Researcher: This site on human adiponectin is largely β-strand, with aromatic and aliphatic side chains lying among charged ones. A binder has to satisfy exposed backbone groups and cover greasy surface while accommodating those charges.

The target sequence is: GPGGSSAYVYRSAFSVGLETYVTIPNMPIRFTKIFYNQQNHYDGSTGKFHCNIPGLYYFAYHITVYMKDVKVSLFKKDKAMLFTYAAYQENNVDQASGSVLLHLEVGDQVWLQVYGEGERNGLYADNDNDSTFTGFLLYHDTN

The starting design, an 80-residue minibinder, is: LSELSRQNFTLIVKMANEEGLTAAELEEMMDQLEDRIDEILREYPGARQIDILLDRDGNNVTVRISVDGREIAVFEAELQ

In silico complex, binder last:
């Protein structure tokens, strides 16, 4: 109420996981398993996070690597900001990760893509094993 | 990057600033770096992580390469 609160907490956060194997390179990866998406700023139907609050954001992905190498990029708009290549060694299940801080304006979009032509990638998912993508607002713009 | 698939390692490429690379520019940069990365894997066969930091100024890119946390190369490349 008006008597007690003078601070508002701006919230924009998501944590999502894969439910199925990713086979289509150079398109946004759709993370359809929802761990957190209360503000609905992540759109699972397109695989894109949509910025509604301008500010500094943290993004991270943790991917399971199995059966084949993984090539993944994090995009802001039309620019790759971070790229991870993880080599698969036969009979191992490994994980690889990437993280970045990005300043975003309202309307900016952030997503992950597998990179590479004509190859099945090793970005793995099943009912018991998740590859994850997480992002959240650290500081909103004050200007 | 067929040589990269023969070893168990992670390659991480990061931008030093927020300029980024288009998908085509990323592909071009990785093509330009392929021979150097292959050479590094031969020289450091136990490498677990290769970090490449790209510091872009227009079409000129300063490339810094580290193997398992130790910087081993600094050079310039050009994007088209």

How do they meet?

Modeller: Every structure and binding effect here is a model's prediction, and none is an experimental finding. The binder's first strand pairs with the target's, L11 making a backbone hydrogen bond with target Y85 and V13 with target F83. The flanking loops and first helix add contacts. In what follows, residues numbered up to 30 are the binder's and higher numbers are the target's. Each variant is made from the incumbent, the best design so far, and compared with it.

Researcher: What does N8K do, in the loop before the first strand?

Modeller: Predicted binding is improved, and this becomes the incumbent. Lysine still lies against target Q89 but gives up asparagine's hydrogen bond to it. Elsewhere, backbone hydrogen bonds form from R6 to Q89 and from M15 to M81, while F9 lets go of A87. The benefit may come from that rearrangement.

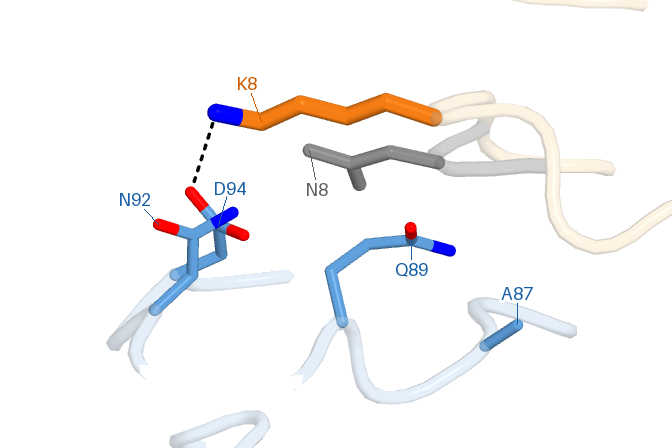
N8K is shown with the old side chain in gray, the new one in orange, and target A87, Q89, N92 and D94 in blue. Each close-up shows one of several predicted models, with close polar atoms joined by dashes; the discussion ignores those that don't recur across predictions.

Researcher: And L11A, within the strand?

Modeller: The modelled interface deteriorates sharply. Leucine rests against target Y85 as well as pairing with its backbone, whereas the alanine variant cannot be placed reliably. Alanine could make the same backbone bond, so the missing hydrophobic bulk is the likely cause.

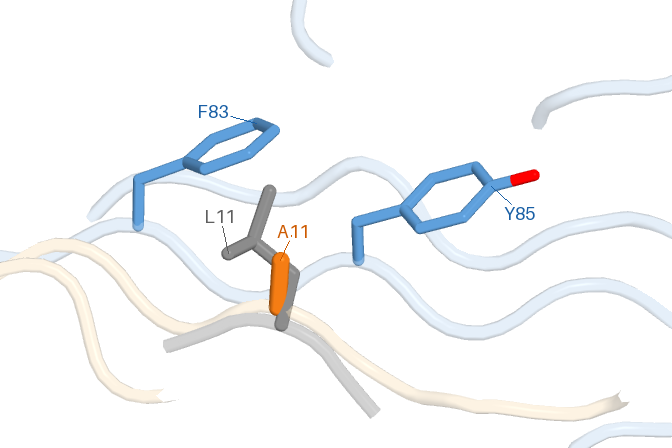
L11A is laid onto the earlier pose beside target F83 and Y85.

Researcher: What about L21D, in the loop leading to the first helix?

Modeller: It comes out far behind in the prediction. The backbone hydrogen bond to target A80 disappears, leaving aspartate only grazing K79 and A80. E18 also loses H103, and T22 loses K79. A carboxylate here seems to unsettle the loop, despite the nearby lysine.

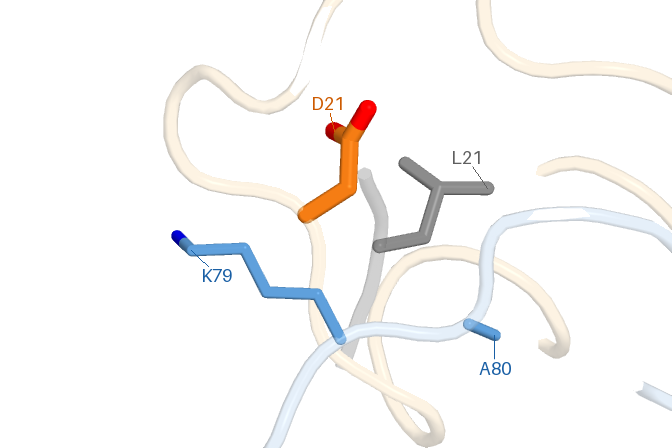
L21D appears with target K79 and A80.

Researcher: How does T10M fare, back on the strand?

Modeller: Predicted binding is essentially unchanged, so threonine stays. It hardly reaches the target, while methionine's longer chain settles against T84 and A96. That extra contact brings no evident benefit.

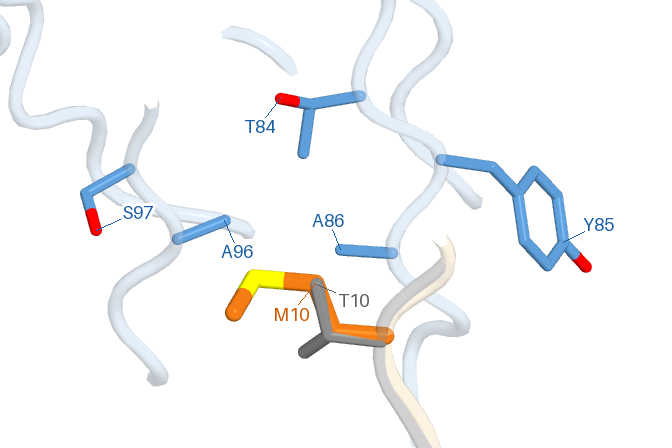
T10M is drawn with target T84, Y85, A86 and A96.

Researcher: And I12F, further along?

Modeller: Predicted binding is greatly reduced. Isoleucine only brushes target L82, F83, T84 and S97. Phenylalanine leans on T84, and binder L26 loses its contact with Y115. The rigid ring may shift how the binder sits, though these contacts hardly explain so large a loss.

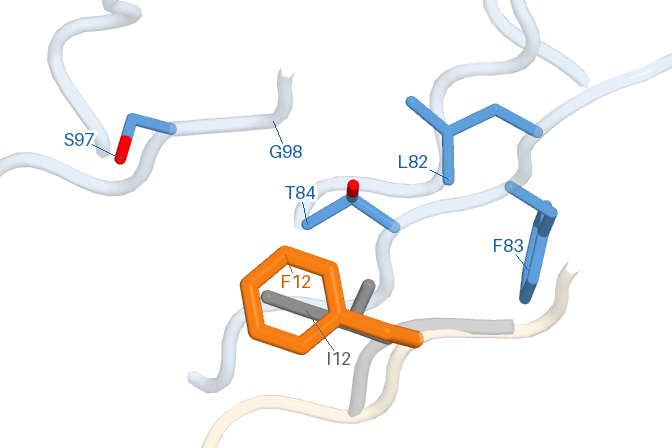
I12F is shown among target L82, F83, T84 and S97.

Researcher: What happens with E18R, in the loop after the strand?

Modeller: The modelled interface deteriorates badly. Glutamate forms a salt bridge with target K76, lies against M81 and hydrogen-bonds to the H103 backbone. Arginine still bonds to H103 but brings a positive charge close to K76, so repulsion is a plausible cause.

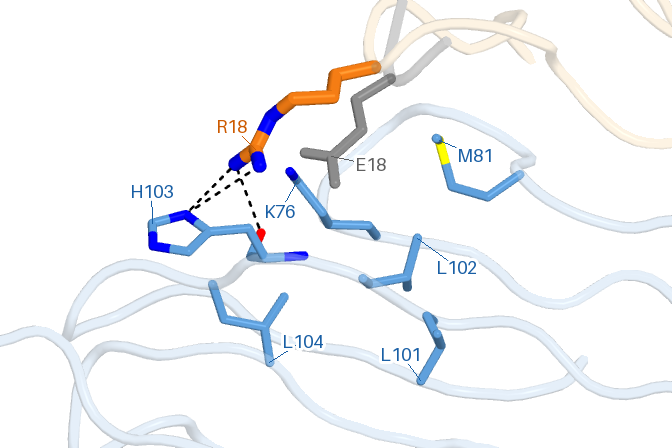
E18R appears with target K76, M81 and H103.

Researcher: And its loop neighbour, N17R?

Modeller: That variant falls far behind in the prediction. Asparagine makes only glancing contact with target M81, yet with arginine no dependable binding arrangement emerges. The contacts do not explain why.

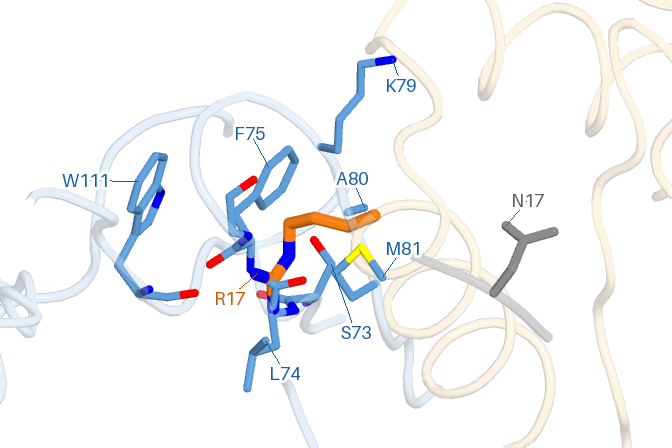
N17R is overlaid on the earlier pose near target K76, K79 and M81.

Researcher: What does S5G do, in the N-terminal loop?

Modeller: The modelled interface improves, and S5G joins N8K in the incumbent. Serine only skims target Y85, and glycine has no lasting target contact. Its backbone freedom might help neighbouring residues settle, but no new contact accounts for the gain.

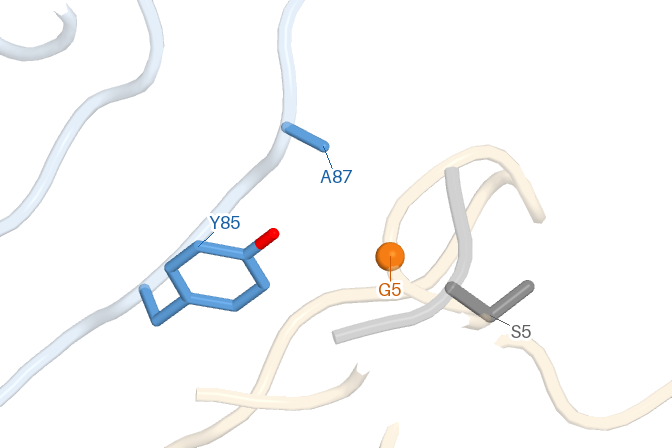
S5G is drawn with target Y85 and A87.

Researcher: And L4Y, next to it?

Modeller: The prediction is about level, and the swap is not kept. Leucine has no consistent partner, while tyrosine meets target Y85. The G5 backbone also bonds to Y85, and M30 reaches Y115. Ordering a flexible loop may cost about what those contacts return.

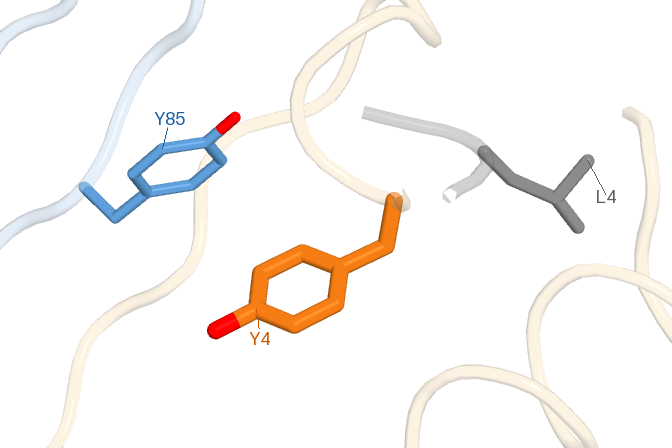
L4Y appears beside target Y85.

Researcher: What about G20N, between the strand and the helix?

Modeller: Predicted binding is heavily reduced. Glycine sits lightly against target K79, A80 and M81, and the asparagine variant has no trustworthy placement. The loop may need a backbone shape that favors glycine, or lack room for a side chain.

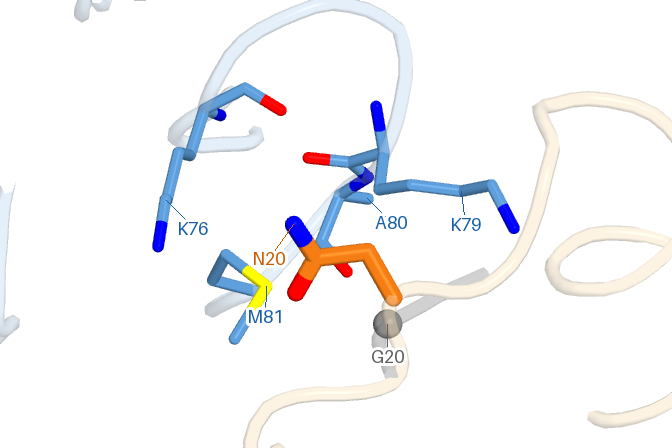
G20N is laid onto the earlier pose near target K79, A80 and M81.

Researcher: Suppose E18M in that loop comes together with L26Y in the helix?

Modeller: The pair comes out far behind in the prediction, and the binder sits differently. E18's contacts with target K76, M81 and H103 give way to a bond from the M18 backbone to Y66. Position 26 leaves F83 and Y115 for Y66 and M67. Neither swap can be blamed alone.

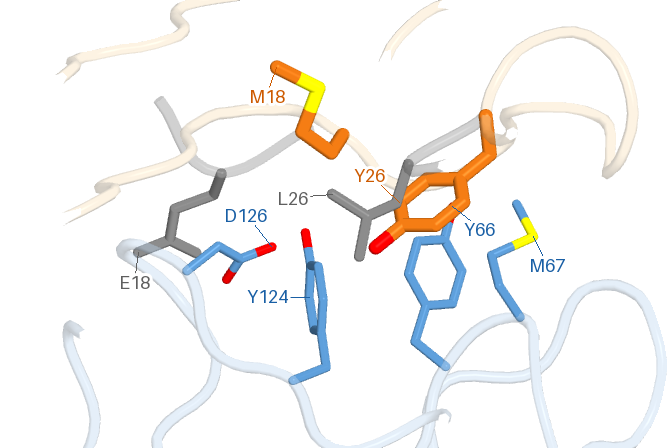
E18M and L26Y are shown near target Y66 and M67, with the old binder laid onto the new pose.

Researcher: And E18Q together with the helix swap E27K?

Modeller: Predicted binding is improved, and both enter the incumbent. Glutamine gives up the K76 salt bridge but keeps the bond to the H103 backbone, as a neutral amide can, and nestles against L102 and H103. K27 scarcely reaches Y115, where glutamate rested. R6 gains a bond to the Y88 backbone, while the bonds from K14 to S99 and M15 to M81 go, as does L26's contact with F83. The salt bridge thus looks dispensable, but the credit cannot be divided between the swaps.

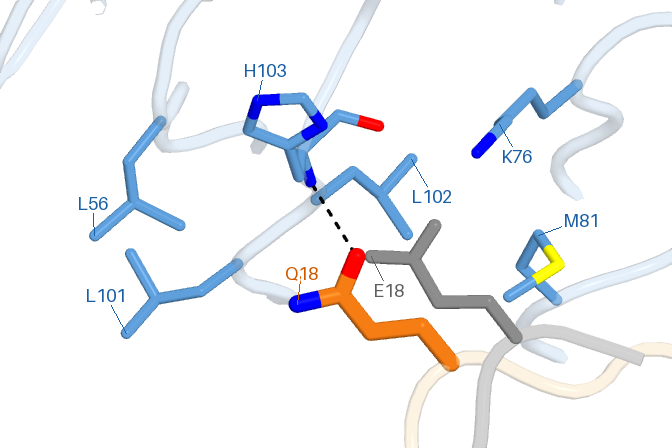
E18Q is drawn with target K76, M81, L102 and H103.

Researcher: What does L26E do by itself in the helix?

Modeller: The modelled interface deteriorates severely. Leucine lies against target Y115, whereas glutamate bonds to S73 and presses on F83. Further away, K8 and F9 gain contacts with D94 and A87 respectively, and R6 loses its bond to Q89. Stripping water from a carboxylate beside aromatic rings probably costs more than the hydrogen bond repays.

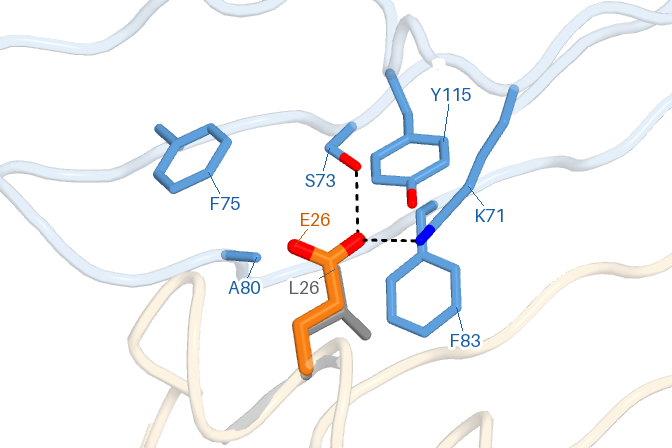
L26E appears with target S73, F83 and Y115.

Researcher: How about K8R in the N-terminal loop, with A23E in the helix?

Modeller: Predicted binding is reduced. By now K8 has a salt bridge with target D94, which arginine keeps while shifting its packing from Q89 to D94. Alanine only brushes F75 and D78, whereas E23 rests on F75 and bonds to Q113. F9 regains A87 and L26 regains F83, but L1 loses Y85 and R6 loses Y88. Those losses may outweigh the gains, and either swap could be responsible.

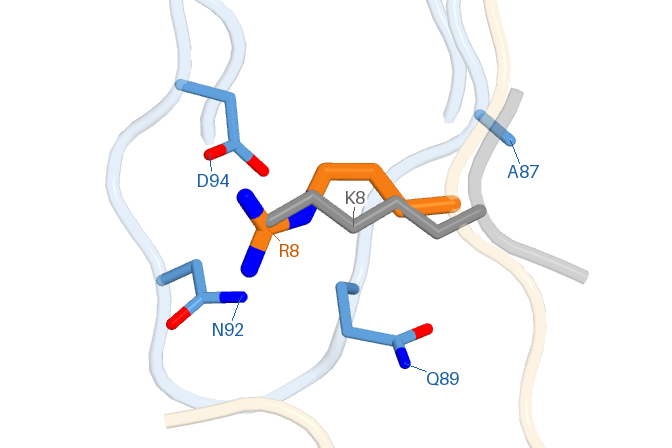
K8R is shown with target Q89 and D94.

Researcher: And T22E, just before the helix, combined with L26R?

Modeller: This variant trails far behind in the prediction. T22 normally contacts target K79 and L26 contacts Y115, but with both charged, the binder finds no convincing position. That fits a preference for leucine at 26, although T22E may contribute.

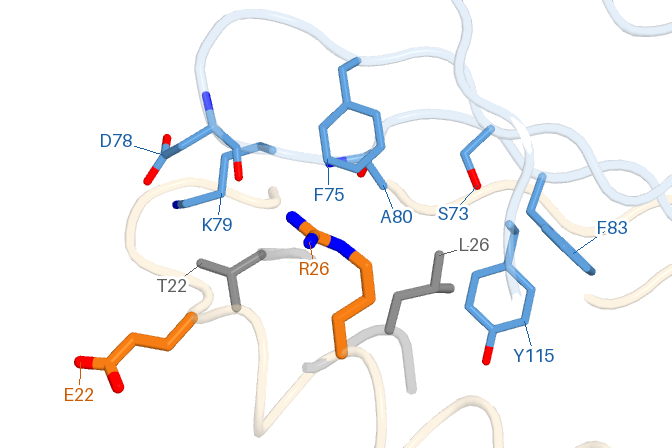
T22E and L26R are overlaid on the earlier pose near target K79, F83 and Y115.

Researcher: What happens with V13F, on the strand?

Modeller: Predicted binding is sharply reduced. Phenylalanine keeps both of valine's interactions with target F83, backbone and side chain. The changes are remote: L1 loses Y85, and R6 loses its D69 salt bridge and Y88 bond, while K8 and F9 gain contacts. The larger ring may nudge the strand and disturb the N-terminal loop.

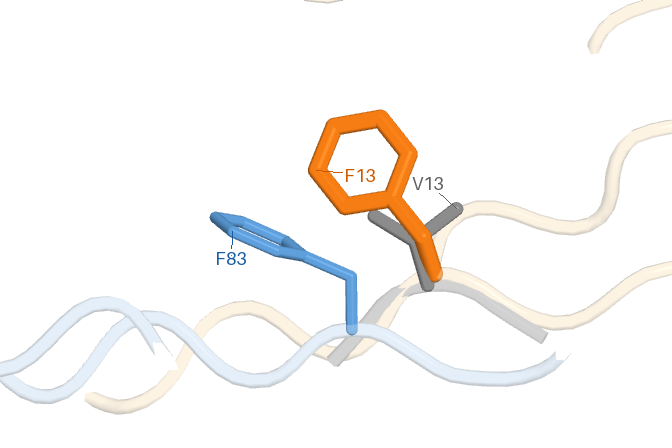
V13F is drawn beside target F83.

Researcher: And L1Y, at the N-terminus?

Modeller: Predicted binding is about unchanged, so leucine stays. Its contact with target Y85 goes, tyrosine finds no stable partner, and R6 loses its bond to Y88. Those contacts therefore seem expendable, and are unlikely by themselves to explain the earlier setbacks in which they vanished.

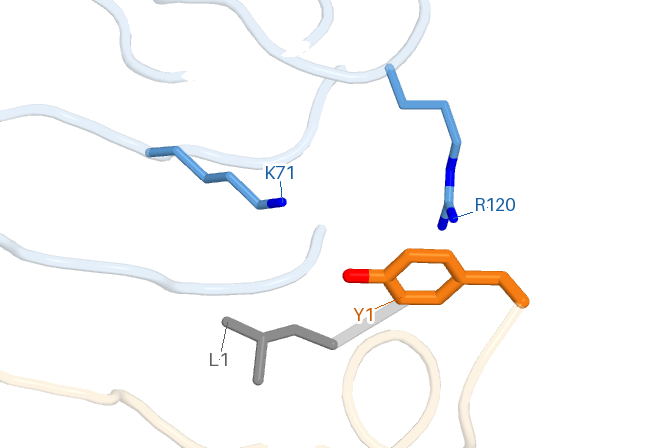
L1Y is shown with target K71 and R120, with the old binder laid onto the new pose.

Researcher: What about F9E, just before the strand?

Modeller: The modelled interface deteriorates greatly. Phenylalanine lies against target Y85, and the glutamate variant cannot be positioned with any certainty. A charged side chain is presumably a poor substitute for a ring covering that aromatic surface.

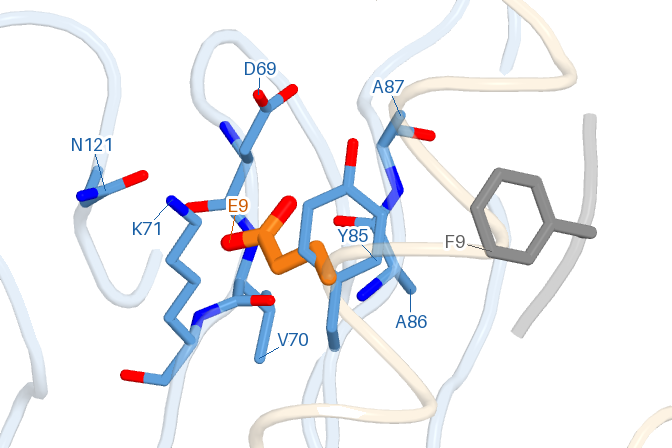
F9E is laid onto the earlier pose near target D69, Y85 and A87.

Researcher: Which design is best overall?

Modeller: The incumbent carrying S5G, N8K, E18Q and E27K. It comes out far ahead of the start in the prediction, with a confidently modelled interface.

Its sequence is: LSELGRQKFTLIVKMANQEGLTAAELKEMMDQLEDRIDEILREYPGARQIDILLDRDGNNVTVRISVDGREIAVFEAELQ

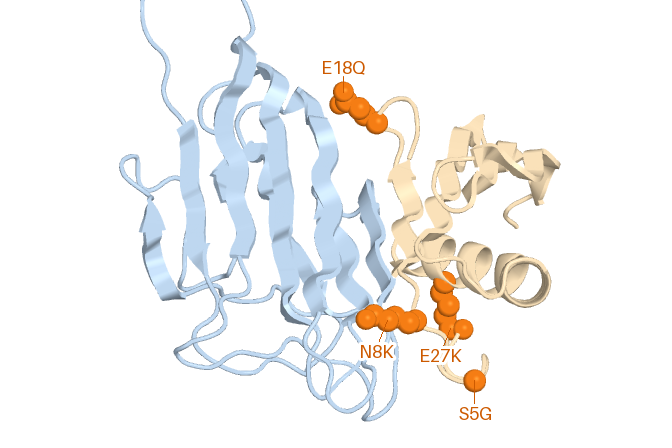
The whole final complex has the target in pale blue, the binder in pale orange, and side chains that differ from the start as orange spheres.

Researcher: So what does this target want from a binder?

Modeller: The predictions favor backbone pairing from binder L11, V13 and L21 to target Y85, F83 and A80, supported by hydrophobic side chains of suitable size. That means an aromatic ring at 9 and leucine at 11 against Y85, compact valine at 13 against F83, and leucine at 26 against Y115. K14, M15 and T22 add packing, though none is varied alone.

Around that core, they favor glycine at 5, lysine at 8 near Q89 and D94, and neutral glutamine at 18 against L102 and H103, seen only together with K27. They disfavor trimming 11 to alanine, phenylalanine at 12 or 13, negative charge at 9, 21 or 26, arginine at 17 or 18, and asparagine in place of G20. Extra contact from positions 4 and 10 leaves predicted binding about where it was.